The starting design is a 117-residue nanobody that sits against a largely helical surface of its target, 5-aminolevulic acid synthase from Falsigemmobacter.

Target sequence: MKPFVAALALGLMTLSPLQAQEVRGKTYRLGAQAVTVYDHAFLNAEEKATLDLVATNEQALALFVTKPGRYSAMAVSPDDGFIRGGQPVPSAIALSDLESRDAARAAVLKDCNAARKGKKDCLLVLEVAPSS

Starting binder: QVQLQESGGGLVQAGGSLRLSCKASGISSSPALMTWYRQAPGKERELVALIFTAFGDRTVDSVKGRFTISRDNVQNTVYLEMNNLKPEDTAVYYCNALEYSSYPDYWGQGTQVTVSS

All structures and binding effects here are computed predictions, not measurements. Residues are numbered sequentially, without an antibody numbering scheme.

The binder's CDR2 loop lays F52 and F55 on a mostly hydrophobic patch around target T50, V54 and L63. In CDR3, L98 rests on target L53 and N57, and Y100 hydrogen-bonds to target E46. Target Q59 meets L33 of CDR1 and forms hydrogen bonds with binder Y37 and N96. Each mutant is built on the baseline, the best design so far.

Problem: How does F to R at position 52 alter recognition of the target?

Solution: Predicted recognition worsens greatly. Phenylalanine lies against target T50, L53, V54, A60 and L63, whereas the arginine mutant cannot be placed reliably. Burying a charge in this patch is probably costly.

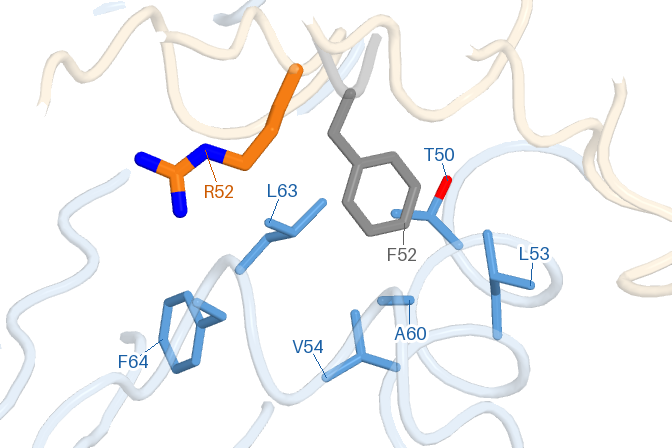
F to R at position 52, with the old side chain gray, the new one orange, and target residues including T50, V54 and L63 blue. In every panel, a dashed line is a polar contact in that particular model; the description keeps to bonds found in a majority of the models.

Problem: What does F to I at position 52 do to affinity?

Solution: Predicted affinity rises sharply, and this mutant becomes the baseline. Isoleucine keeps only target T50 and L63, and the binder shifts. Its Y37 loses the bond to target Q59, while its A32, L50 and T53 gain target A49, Q59 and I83, respectively. A smaller hydrophobic residue may let the whole binder settle better.

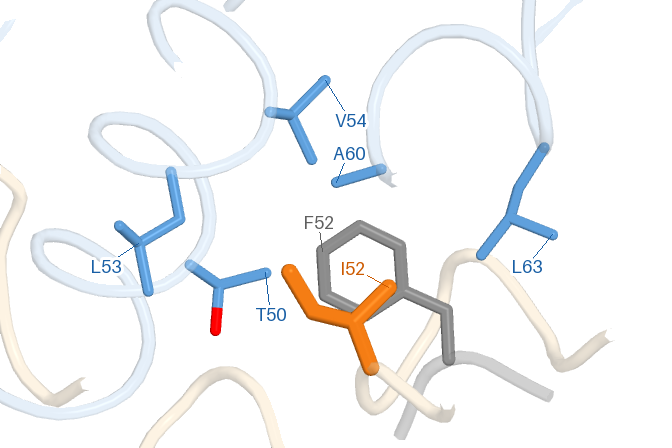
F to I at position 52, beside target T50, L53 and L63.

Problem: Does L to I at position 98 hurt binding?

Solution: Yes, predicted binding suffers. Leucine rests on target L53, which isoleucine only grazes, and binder S101 loses its backbone hydrogen bond to target D52. Branching next to the backbone may unsettle CDR3.

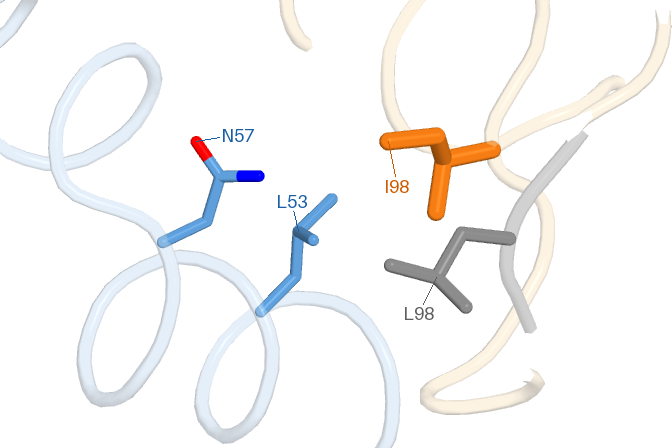
L to I at position 98, beside target L53 and N57.

Problem: Does L to V at position 33 undermine what the baseline does well?

Solution: Yes, severely, according to the prediction. This CDR1 side chain moves from target N57 to L53, and binder A32 trades target A49 for E46. Binder I52 and A54 lose target T50 and I83, suggesting that the disturbance spreads to CDR2.

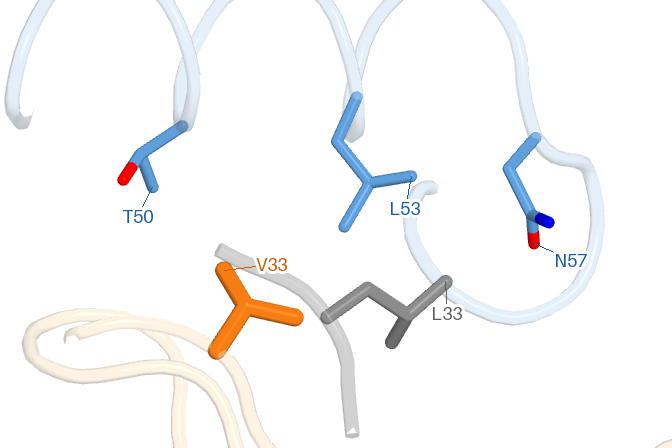
L to V at position 33, beside target T50, L53 and N57.

Problem: After D to E at position 57, does the binder hold more or less tightly?

Solution: Apparently neither; predicted binding is about the same, and the baseline stays. Both acidic side chains only brush target L63, so extra length at this CDR2 position seems to matter little.

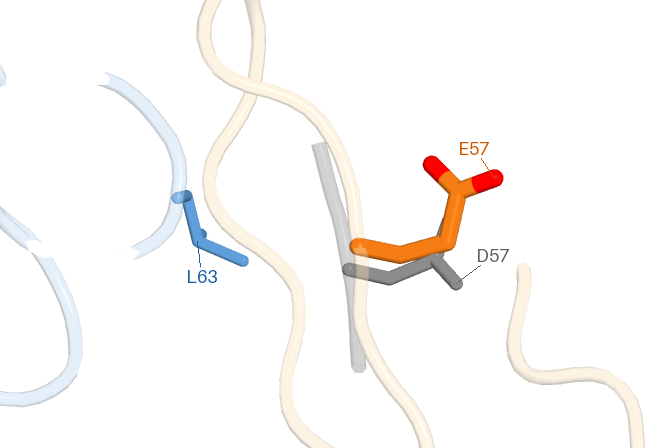
D to E at position 57, beside target L63.

Problem: How does S to V at position 101 alter recognition?

Solution: Modelled recognition becomes much worse. This CDR3 serine hydrogen-bonds to target D52 through both backbone and side chain, and touches T56. Valine exchanges all that for contact with target L53, apparently poor compensation for the lost polar anchor.

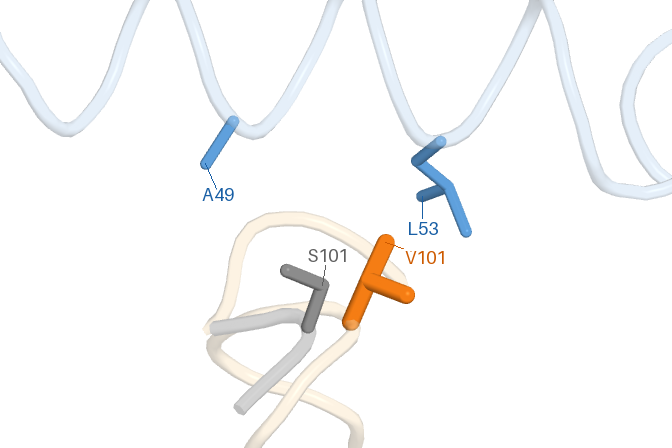
S to V at position 101, near target A49 and L53, with the old binder laid onto the new pose.

Problem: What does F to Y at position 55 do to affinity?

Solution: Computed affinity falls steeply. Phenylalanine nestles among target T50, L51, V54, F64, M74 and L126. With tyrosine the pose shifts, and the ring leaves L51, V54 and L126 for L63 and F82. The added hydroxyl probably fits poorly in this nonpolar pocket.

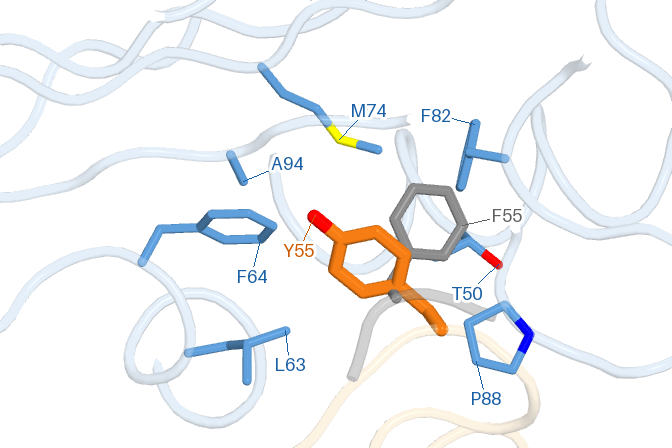
F to Y at position 55, near target F64, M74 and F82, with the old binder laid onto the new pose.

Problem: Do F to L at position 55 and G to A at position 56 together hurt binding?

Solution: Yes, predicted binding suffers badly. Leucine gains target F82 but loses L51, V54 and L126, alanine presses on target L63, and the binder shifts. Either the missing ring or the added methyl could be responsible.

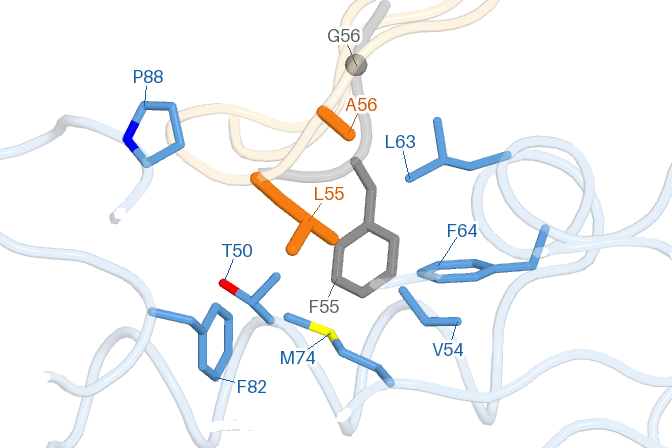
F to L at position 55 and G to A at position 56, beside target V54, L63 and F82.

Problem: Do S to P at position 30 and Y to H at position 100 undermine the baseline?

Solution: No, predicted binding improves, and both replacements carry forward. Proline in CDR1, like serine, hardly reaches target E46. Histidine keeps tyrosine's contacts with target A49 and D52 but loses its hydrogen bond to the A45 backbone. These contacts do not explain the gain, and neither replacement can take sole credit.

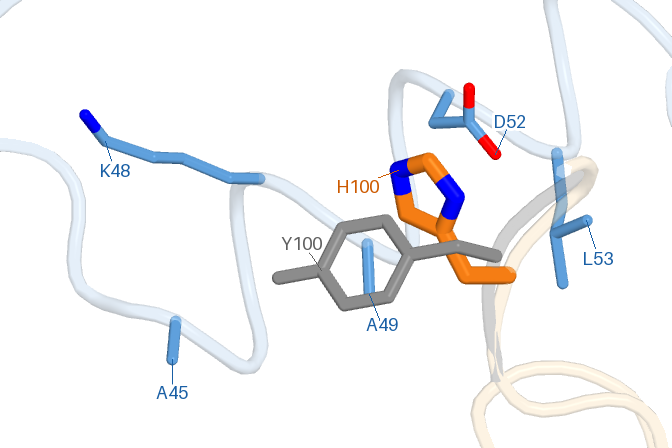
Y to H at position 100, beside target A45, A49 and D52.

Problem: After I to M at position 52, does the binder hold more or less tightly?

Solution: More tightly, the prediction suggests, so methionine joins the baseline. It keeps target T50 and L63 and adds L53, V54 and A60. Its flexible chain covers the patch that phenylalanine covers, perhaps without the constraints of a rigid ring.

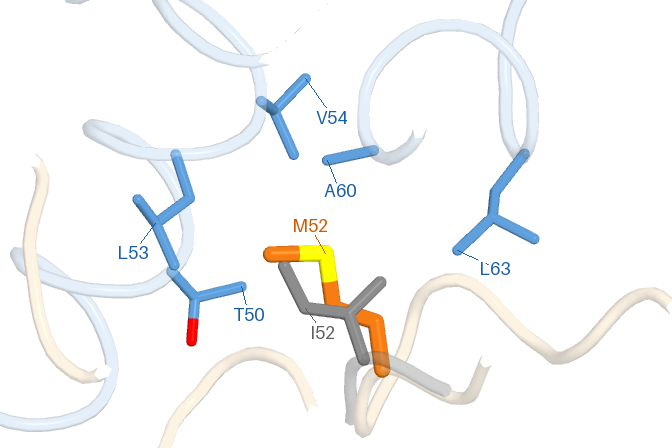
I to M at position 52, beside target L53, V54 and A60.

Problem: How does L to I at position 98 alter recognition on this new baseline?

Solution: Predicted recognition worsens again. Both isomers now contact target L53, but target D52 loses its contact with binder H100 and its bond to the backbone of binder S101. The cost seems to fall on the neighbouring loop residues.

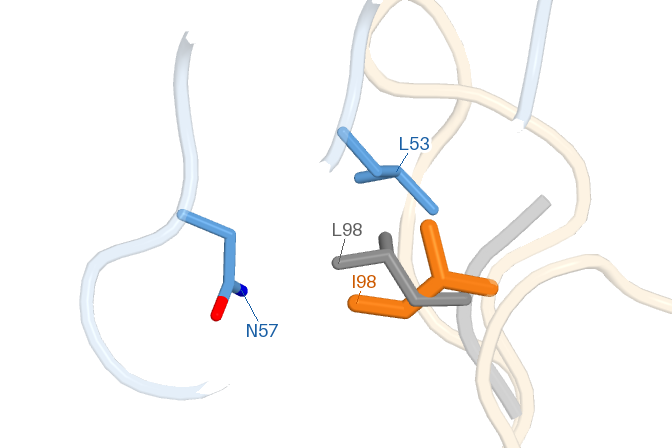
L to I at position 98, beside target L53 and N57.

Problem: What does L to G at position 33 do to affinity?

Solution: Expected affinity drops sharply. Leucine only skims target L53 and N57, and glycine skims L53 alone, yet binder H100 loses target A49 and D52. Leucine may support the surrounding loops despite its slight direct contact.

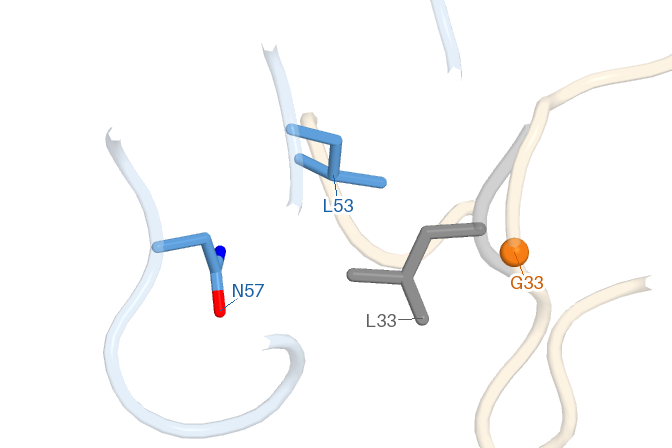
L to G at position 33, beside target L53 and N57.

Problem: Do L to T at position 98 and S to T at position 101 hurt binding?

Solution: Yes, modelled binding is far weaker. Position 98 still touches target L53, but binder T101 gives up both hydrogen bonds to target D52 for one to T56. Losing D52 is a plausible cause, though the two replacements cannot be separated.

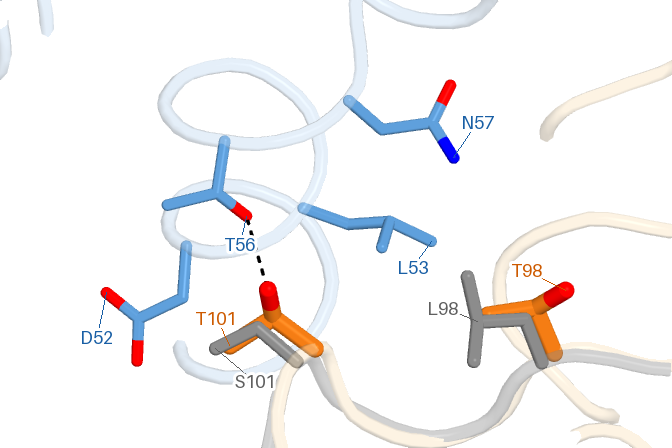
L to T at position 98 and S to T at position 101, beside target D52, L53 and T56.

Problem: With binder M52 in place, does F to Y at position 55 undermine the baseline?

Solution: Yes, the predicted loss is again large. The binder shifts, and the ring leaves target T50, V54 and L126 for L63, F82 and A94. The repeat strengthens the inference that this pocket disfavours a hydroxyl.

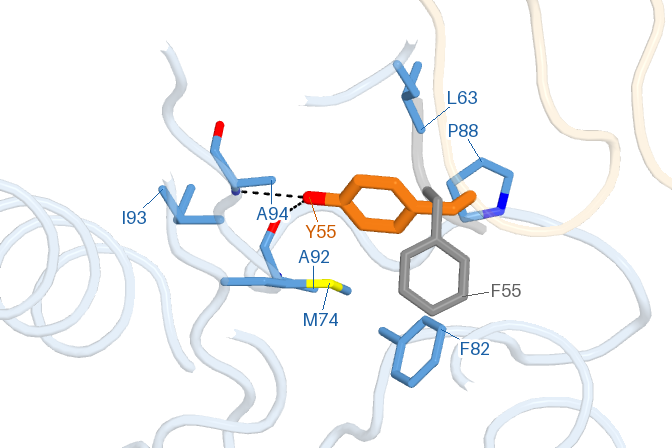
F to Y at position 55, near target L63, F82 and A94, with the old binder laid onto the new pose.

Problem: After L to R at position 98, does the binder hold more or less tightly?

Solution: Predicted binding looks unchanged, so leucine stays. Arginine preserves the contact with target L53, and binder H100 gains a hydrogen bond to target D52. Arginine's unbranched stem can presumably stand in for leucine.

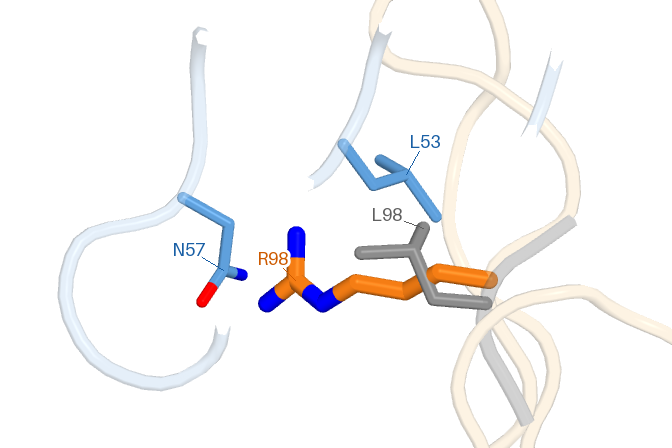
L to R at position 98, beside target L53 and N57.

Problem: How do M to L at position 52 and F to I at position 55 alter recognition?

Solution: Computed recognition worsens. Position 52 loses target V54, A60 and L63, while position 55 loses target F64, M74 and L126. Both remain hydrophobic, so reach and shape probably matter, though each replacement's share is unknown.

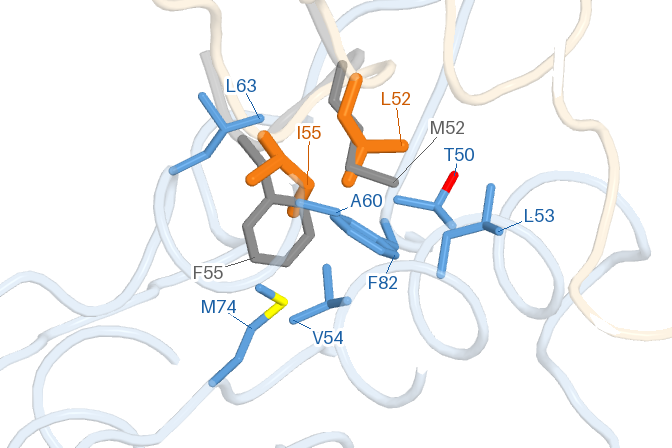
M to L at position 52 and F to I at position 55, beside target V54, L63 and M74.

Problem: What does L to I at position 33 do to affinity?

Solution: It greatly lowers predicted affinity. Isoleucine settles against target L53 and A60, making more direct contact than leucine, but binder H100 and the S101 backbone both let go of target D52. Closer local packing apparently comes at CDR3's expense.

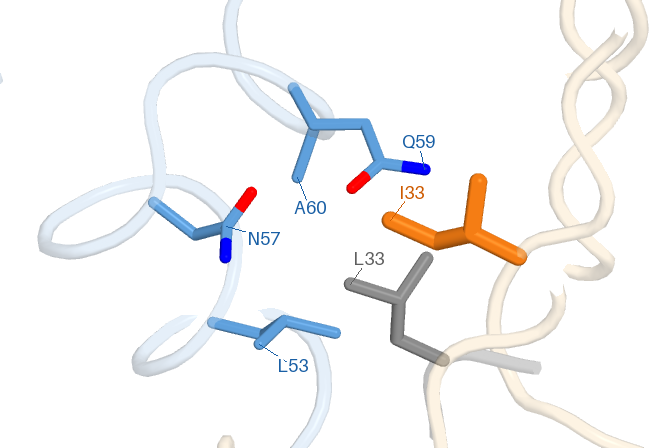
L to I at position 33, beside target L53, N57 and A60.

The best design overall carries S to P at position 30, F to M at position 52 and Y to H at position 100. It is predicted to bind far better than the start, with a confidently modelled interface.

Final binder: QVQLQESGGGLVQAGGSLRLSCKASGISSPPALMTWYRQAPGKERELVALIMTAFGDRTVDSVKGRFTISRDNVQNTVYLEMNNLKPEDTAVYYCNALEHSSYPDYWGQGTQVTVSS

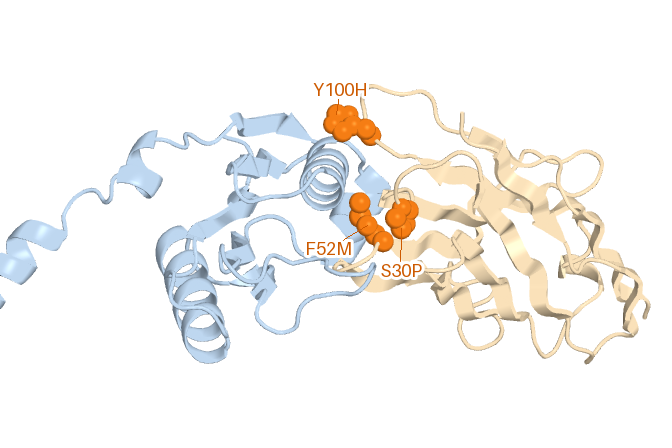
The final complex, with the target pale blue, the binder pale orange and side chains that differ from the start as orange spheres.

What, then, does this target want? The predictions favour a hydrophobic centre in CDR2, with flexible methionine at position 52 spanning target T50, L53, V54, A60 and L63, and phenylalanine at position 55 reaching target F64, M74 and L126. Binder L50, T53 and A54 extend that surface. In CDR3 they favour serine at position 101, hydrogen-bonded to target D52, and leucine or arginine at position 98 against target L53. Leucine is preferred at position 33, while binder P30 and H100 are supported only as a pair.

The same predictions argue against arginine at position 52, tyrosine at 55, glycine at 33, and side chains that branch next to the backbone at 33, 98 or 101. Smaller aliphatic residues at 55 also look unpromising, though they appear only in double mutants.